The starting design is an 80-residue minibinder with three helices, set against thiosulfate sulfurtransferase/rhodanese-like domain-containing protein 3 isoform X1 from Rhopilema esculentum. Every structure and binding outcome here is computed from modeled complexes, not measured.

Target sequence: MIRAAFFILNLILVAHAGSKEEPPIGVTVEQLFELMRSEDVTLIDVREPWELSVMGKIAGSTNIQGWKLKYALSLSSGEFKKRYGISLPAKNDCNLIFHCATGGRSLKAVTLARQMGWYCSRHLLGGFKAWKEYFE

Starting binder: MKRKKHFSKELLKEILKDQVAQILREQGHHHHSWETIKAALRLAYRRVFKKLDSPEERETLRQAFREVMEELKAESEAAQ

Backbone model:
């Protein structure tokens, strides 16, 4: 019993200490545009639906309101696909990218996603506003 | 070493449609004539064209533009 508890605690400490470096958390609009050439980018718009109706959307994005994100990312891959029409990215996928209007809400979204195991996920710096300005 | 990929026609169509919607929304009206929609699509085309860096992608954009033109025209006629 004492030996087993020591072993389990040691495993927890090793796991906690084993990830010191995080991949870059942000992408610029130019980087996102280049990534979209690959067709394997999963772009999640965490804005409220009215923002998409009023302001527009980024092509290829899927809307999942930020407050629903934890629930959405907890679904099985089959249920996620059924509900959102796109594949749930693998945990090691670096092409899961979140965006919002200006970057604040998407920073929270990517932080949550990384805590849930999508350690290579990123978010769009400057959000939809920067995307719109890129094309102007 | 990664191979350089090219946008699919389908993604370029989505980009064009979303640019058209943004341009029309900035004009502030709900109802747009076909001539206004067509002008918006031509502006969207120029905006996206400037961001592409290969003749092959630009040709794919021309194909996407033609298909979006037909789709928006059909939608405009159906809304009459």
């Amino acid at each position: 019993m004492i030996r087993a508890a020591f072993f389990i605690l040691n495993l927890i400490l090793v796991a906690h200490a084993g990830s010191k470096e995080e991949p870059p958390i942000g992408v610029t609009v130019e980087q996102l545009f280049e990534l979209m050439r690959s067709e394997d980018v999963t772009l999640i718009d965490v804005r409220e639906p009215w923002e998409l109706s009023v302001m527009g959307k980024i092509a290829g994005s899927t809307n999942i309101q930020g407050w629903k994100l934890k629930y959405a990312l907890s679904l099985s891959s089959g249920e996620f696909k059924k509900r959102y029409g796109i594949s749930l990215p693998a945990k090691n996928d670096c092409n899961l990218i979140f965006h919002c209007a200006t970057g604040g809400r998407s920073l929270k979204a990517v932080t949550l996603a990384r805590q849930m195991g999508w350690y290579c996920s990123r978010h769009l710096l400057g959000g939809f506003k920067a995307w719109k300005e890129y094309f102007e | 070493m990664k191979r350089k990929k090219h946008f699919s026609k389908e993604l370029l169509k989505e980009i064009l449609k979303d640019q058209v919607a943004q341009i029309l929304r900035e004009q502030g009206h709900h109802h747009h004539s076909w001539e206004t929609i067509k002008a918006a699509l031509r502006l969207a085309y120029r905006r996206v064209f400037k961001k592409l860096d290969s003749p092959e992608e630009r040709e794919t954009l021309r194909q996407a533009f033609r298909e979006v033109m037909e789709e928006l025209k059909a939608e405009s006629e159906a809304a009459q």

The binder's first helix runs past the target's Val54 to Gly60 stretch and reaches Lys132 and Phe135. Its second helix meets target Phe33, Tyr134 and Phe135, while its loops and third helix gather near target Arg37. Each trial makes replacements in the baseline, the best binder so far.

## Trial 1: Q19M

Gln19, in the first helix, rests against the target's Phe135. What does methionine do there?

Prediction: Q19M is predicted to improve binding and joins the baseline. Met19 keeps the contact, and binder Arg25 gains a hydrogen bond to the backbone of target Ser53. A nonpolar side chain probably suits the aromatic ring better than an amide does.

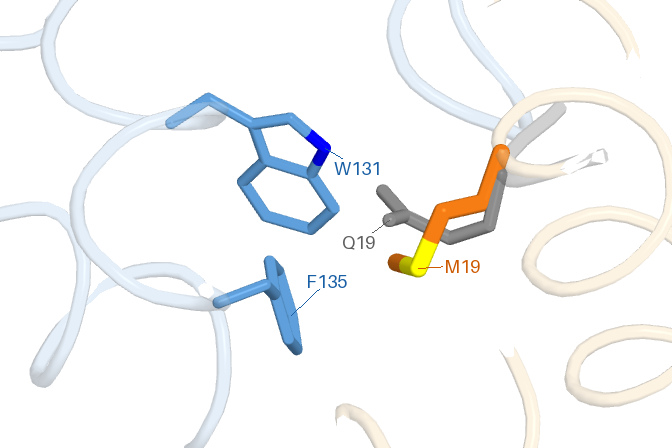
Q19M beside target Trp131 and Phe135, with the old side chain gray, the new one orange and target residues blue. Here and below, any dashes link polar atoms that lie close in one sampled model; only those that persist from model to model count as bonds in the text.

## Trial 2: Q22L, R25I, K51H

In the first helix, Gln22 touches target Phe128 and Arg25 bonds to target Ser53. Lys51, in the second, lies against target Phe33, Tyr134 and Phe135 and hydrogen-bonds to the Tyr134 backbone. How does replacing all three turn out?

Prediction: Predicted affinity falls sharply, and the model cannot place the binder reliably. Losing the reach of arginine and lysine may matter, though no single replacement can be blamed.

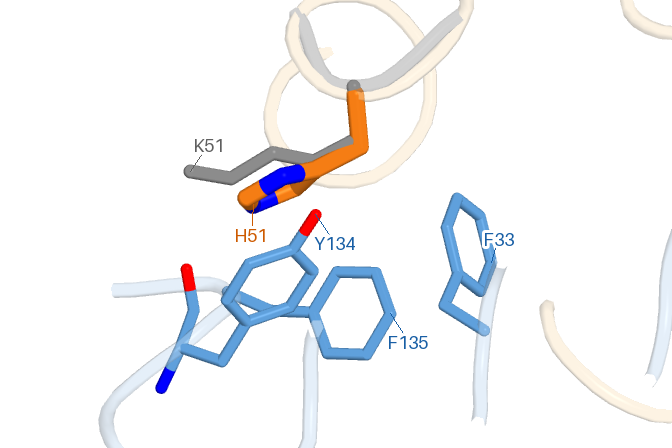
K51H, overlaid on the baseline pose, with target Phe33, Tyr134 and Phe135.

## Trial 3: I15L

Ile15, in the first helix, contacts the target's Ala59. Does its isomer leucine make a difference?

Prediction: The replacement is predicted to be neutral and is not kept. Leu15 additionally reaches target Trp131 and Phe135, and binder Glu14 pairs with target Lys57, yet these contacts bring no clear gain.

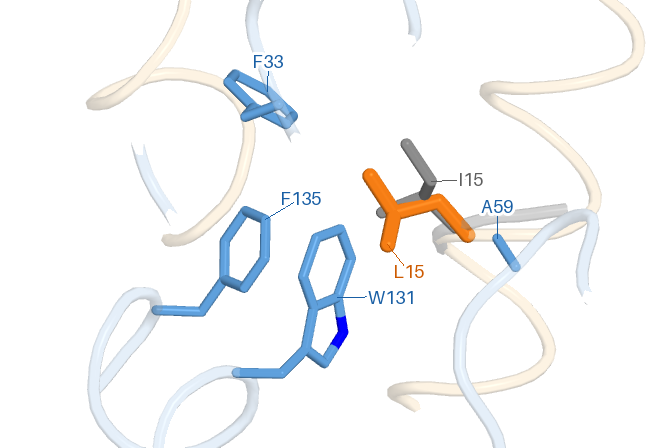
I15L among target Phe33, Ala59, Trp131 and Phe135.

## Trial 4: S76H

Ser76, in the third helix, has no lasting contact with the target. What follows from histidine here?

Prediction: Predicted affinity holds level, and the baseline stands. His76 also stays clear of the target, which likely explains the result.

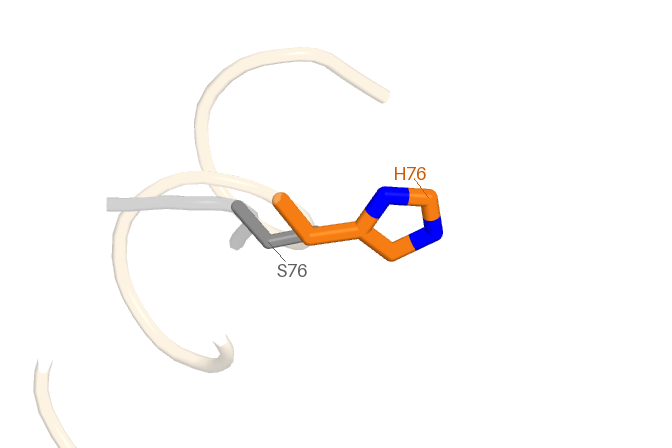
S76H, with no target residue near enough to draw.

## Trial 5: F7I, K51L, E57K

The loop residue Phe7 sits on target Phe33, Met36 and Arg37. Lys51 meets the target's aromatic rings, and Glu57, in the third helix, forms a salt bridge with Arg37. What do these replacements do together?

Prediction: The variant is far less likely to bind, by the model, and has no dependable pose. Leucine cannot supply lysine's side-chain hydrogen bond, and a positive charge at binder position 57 could repel target Arg37.

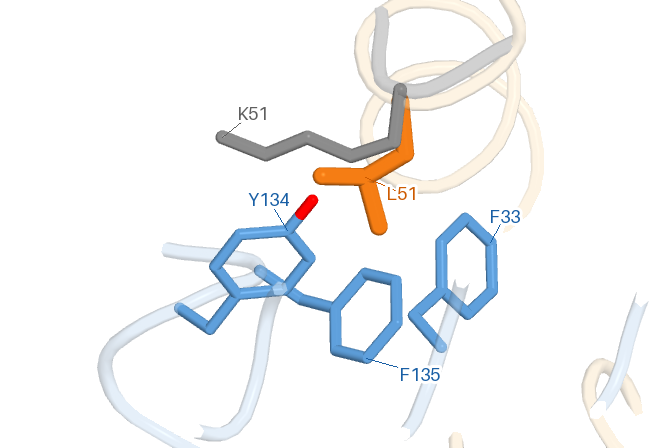
K51L on the baseline pose, near target Phe33, Tyr134 and Phe135.

## Trial 6: L11K, R47E, D53E

Leu11, in the first helix, contacts target Met36 and Ala59. Arg47, in the second, leans on target Phe135, and the loop residue Asp53 grazes target Arg37. How does the new arrangement of charges fare?

Prediction: It is computed to be strongly unfavorable, leaving the binder's position uncertain. One plausible cost is putting charged lysine against a nonpolar surface.

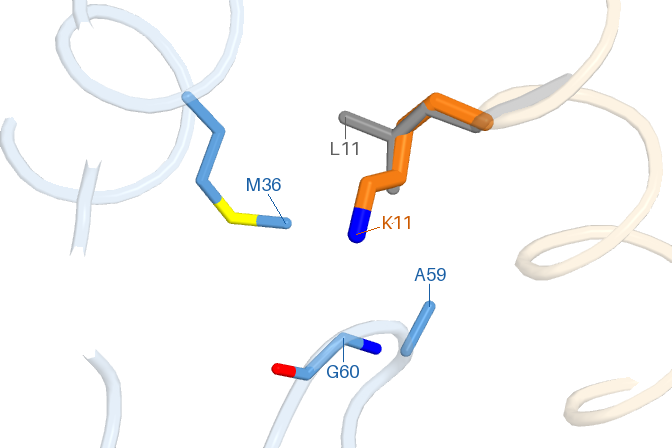
L11K on the baseline pose, with target Met36, Ala59 and Gly60.

## Trial 7: K5D, H6Q, E14L

In the opening loop, Lys5 touches target Ser38 and His6 brushes target Arg37. Glu14, in the first helix, hydrogen-bonds to the backbone of target Gly60. What happens when all three change?

Prediction: The set is predicted to be neutral and is left behind. Asp5, Gln6 and Phe7 lose touch with the target, and Leu14 only skims its Ala59. New contacts may compensate: binder Ser8 and Leu11 meet target Arg37, and Ile15 meets target Phe33.

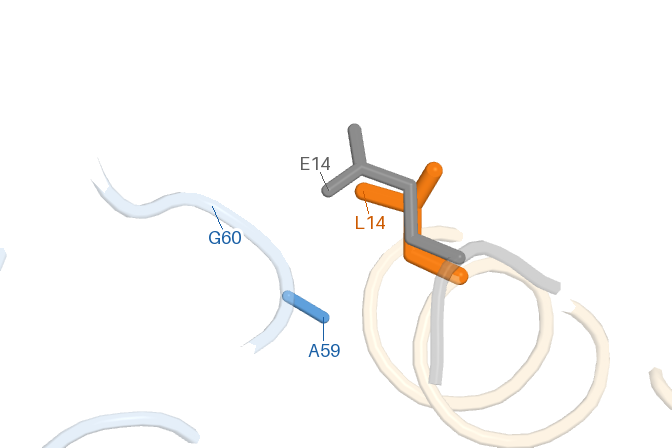
E14L next to target Ala59 and Gly60.

## Trial 8: E14T, K51P, D53L

Glu14 bonds to target Gly60, Lys51 to target Tyr134, and Asp53 lightly touches target Arg37. Where do threonine, proline and leucine take the design?

Prediction: They are predicted to impair binding severely, and no reliable complex emerges. Proline may distort the second helix while removing lysine's contacts, although its effect is not isolated.

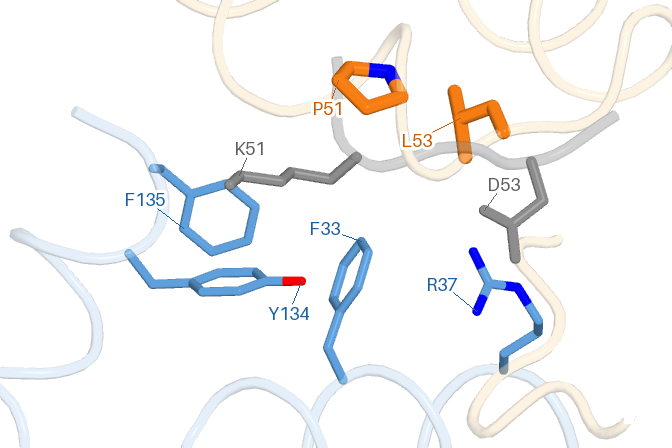
K51P and D53L on the baseline pose, with target Phe33, Arg37, Tyr134 and Phe135.

## Trial 9: I15L, R47Q, E57D

Ile15 touches target Ala59, Arg47 touches target Phe135, and Glu57 pairs with target Arg37. What does leucine at 15 do in this company?

Prediction: Predicted affinity rises, and all three replacements enter the baseline. Leu15 nestles among target Phe33, Ala59, Trp131 and Phe135. Gln47 stays on Phe135, while Asp57 gives up the salt bridge. Binder Lys5 gains a backbone hydrogen bond to target Arg37 and Glu14 pairs with target Lys57, though Leu11 leaves target Met36. Since I15L alone was neutral, the gain appears to need at least one companion replacement.

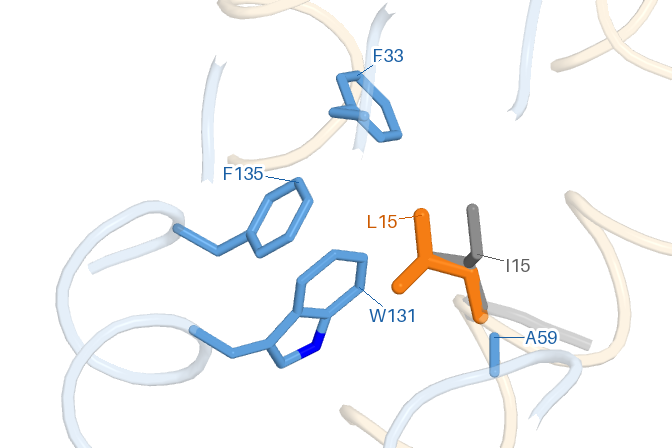
I15L surrounded by target Phe33, Ala59, Trp131 and Phe135.

## Trial 10: E14A, D18T, Q22I

Along the first helix, Glu14 engages target Lys57, Ala59 and Gly60, Asp18 skims target Lys57 to Ala59, and Gln22 now rests on target Lys132. What comes of a less polar face?

Prediction: Binding becomes much less likely, by the model, with no trustworthy placement. Alanine can make neither of Glu14's polar interactions, which may contribute.

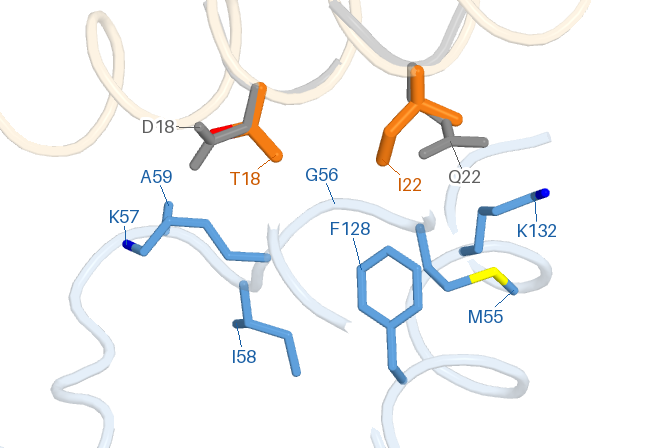
Q22I and D18T on the baseline pose, near target Met55 to Ala59, Phe128 and Lys132.

## Trial 11: L11M, L15F, E26L

Leu11 lies on target Ala59, Leu15 sits among the target's aromatic rings, and Glu26, also in the first helix, pairs with target Lys132. How do these nonpolar replacements fare?

Prediction: They are predicted to be highly deleterious. Met11 scarcely reaches Ala59, Phe15 trades target Phe135 for Met36, and Leu26 makes no steady contact. The salt bridges from binder positions 14 and 26 both vanish, a plausible part of the cost.

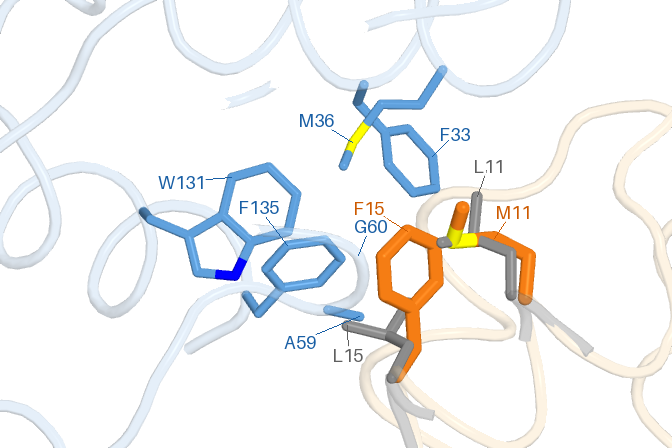
L15F and L11M with target Phe33, Met36, Ala59, Gly60, Trp131 and Phe135.

## Trial 12: D18T

Asp18 only brushes target Lys57, Ile58 and Ala59. What does threonine do by itself?

Prediction: Computed affinity is essentially unchanged, so Asp18 stays. Thr18 rests against target Lys57. The negative charge seems dispensable, and D18T alone does not account for trial 10.

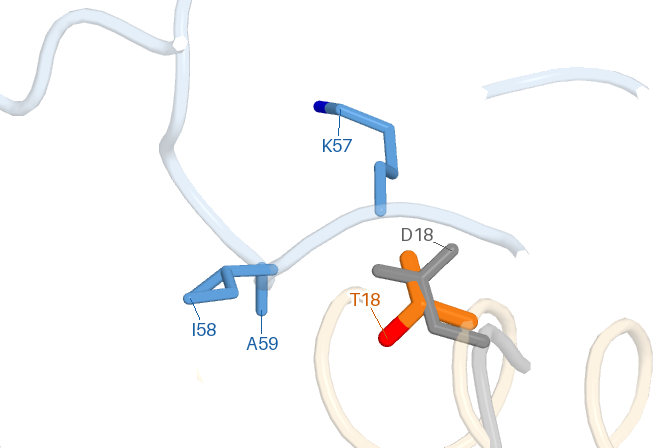
D18T beside target Lys57, Ile58 and Ala59.

## Trial 13: D18M, R25K, L52P

Asp18 borders the target's loop, Arg25 now touches target Val54 and bonds to its backbone, and the loop residue Leu52 covers target Phe33. What is their joint effect?

Prediction: Predicted affinity drops steeply, and the pose is unresolved. Methionine might crowd the target's loop, or proline might reshape the binder's.

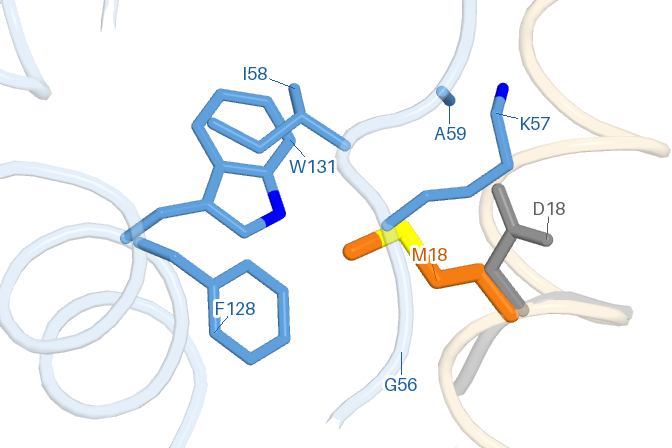
D18M on the baseline pose, with target Gly56 to Ala59, Phe128 and Trp131.

## Trial 14: R3K, F7M, E70A

Phe7 contacts target Phe33, Met36 and Arg37. Arg3, in the opening loop, and Glu70, in the third helix, have no steady target partner. How does this combination do?

Prediction: It is computed to be very unfavorable. Met7 loses Met36, Lys3 grazes target Ser38, and Ala70 remains apart. Yet binder Leu11 regains Met36 and Asp57 pairs with Arg37, so the contacts do not explain so large a loss.

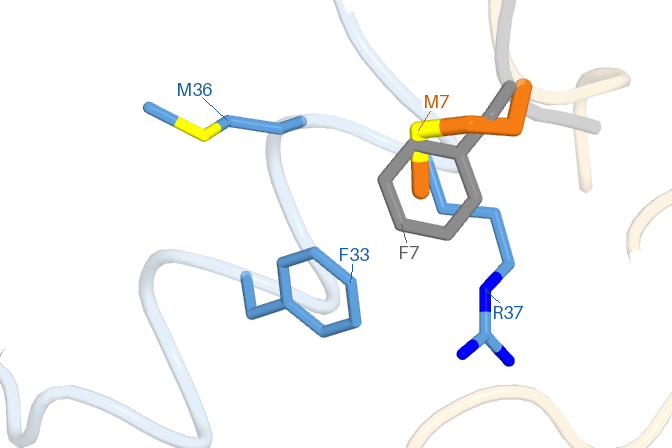
F7M against target Phe33, Met36 and Arg37.

## Trial 15: D18L

Asp18 lies lightly along target Lys57 to Ala59. What does leucine do in its place?

Prediction: D18L is predicted to impair binding greatly, and the model finds no convincing pose. Because threonine was tolerated, the likelier cause is leucine's bulk or lack of a polar group, rather than the lost charge.

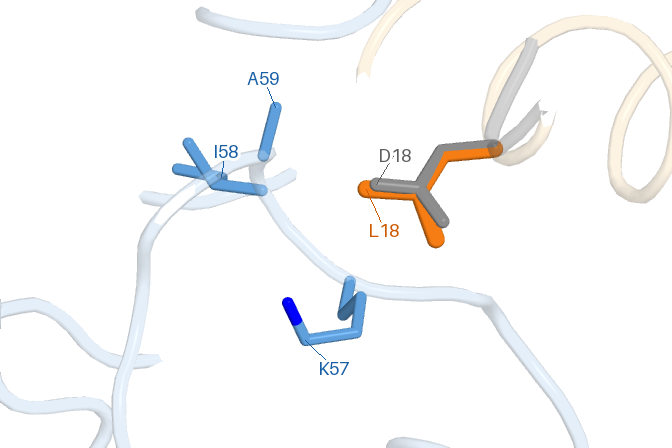
D18L on the baseline pose, by target Lys57, Ile58 and Ala59.

## Trial 16: K5E, E14F, L52A

Lys5 meets target Arg37 and Ser38, Glu14 spans target Lys57, Ala59 and Gly60, and Leu52 contacts target Phe33. What results from replacing them?

Prediction: The variant is much less likely to bind, by the model, and its placement is uncertain. The loss of Glu14's salt bridge and of Leu52's bulk could both contribute.

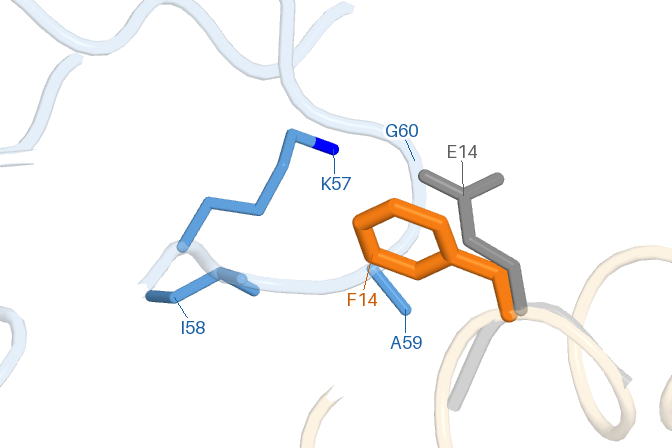
E14F on the baseline pose, alongside target Lys57 to Gly60.

## Trial 17: L11A

Leu11 presses on the target's Ala59. What difference does a smaller side chain make?

Prediction: Predicted affinity falls a long way, with no reliable pose. Alanine is probably too short to fill the space, so this modest-looking contact may help seat the first helix.

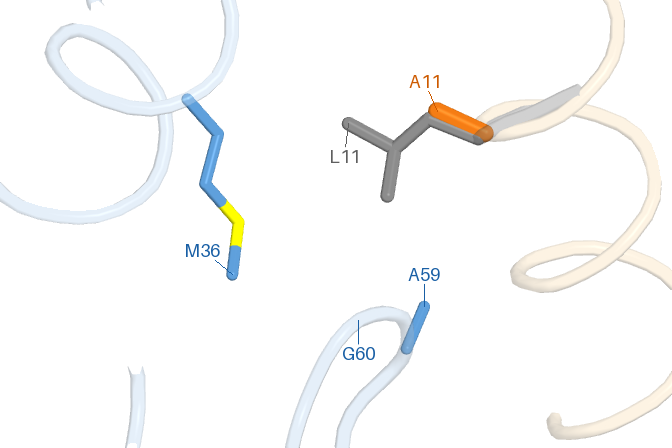
L11A on the baseline pose, near target Met36, Ala59 and Gly60.

## The best design

The best design comes from trial 9 and carries I15L, Q19M, R47Q and E57D. It is predicted to bind far better than the start, with a confidently modeled interface.

Final binder: MKRKKHFSKELLKELLKDMVAQILREQGHHHHSWETIKAALRLAYRQVFKKLDSPEDRETLRQAFREVMEELKAESEAAQ

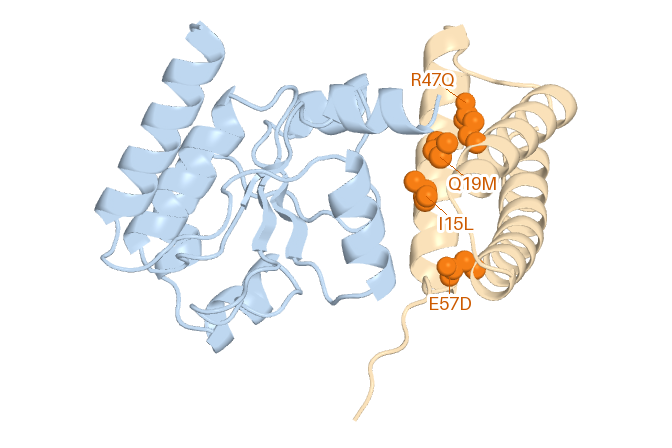
The whole final complex, with the target pale blue, the binder pale orange and the changed side chains as orange spheres.

## What this target wants

The predictions favor nonpolar side chains over the target's Phe33, Ala59, Trp131 and Phe135. The clearest evidence is for binder Met19 over glutamine and Leu11 over alanine. Leu15 is favored together with Gln47 and Asp57, while Phe7 and Leu52 also cover target Phe33.

Around this patch, the favored design uses long polar side chains: Glu14 and Glu26 pair with target Lys57 and Lys132, and Arg25 and Lys51 bond to the target's backbone. These positions, like 7 and 52, changed only in groups, so their individual importance is uncertain. Every variant replacing Lys51 fared badly, whereas one lacking Glu14 was neutral.

At binder position 18, the predictions favor a small polar residue, aspartate or threonine. They argue against leucine there, against shrinking Leu11, and against assuming that extra contacts mean tighter binding.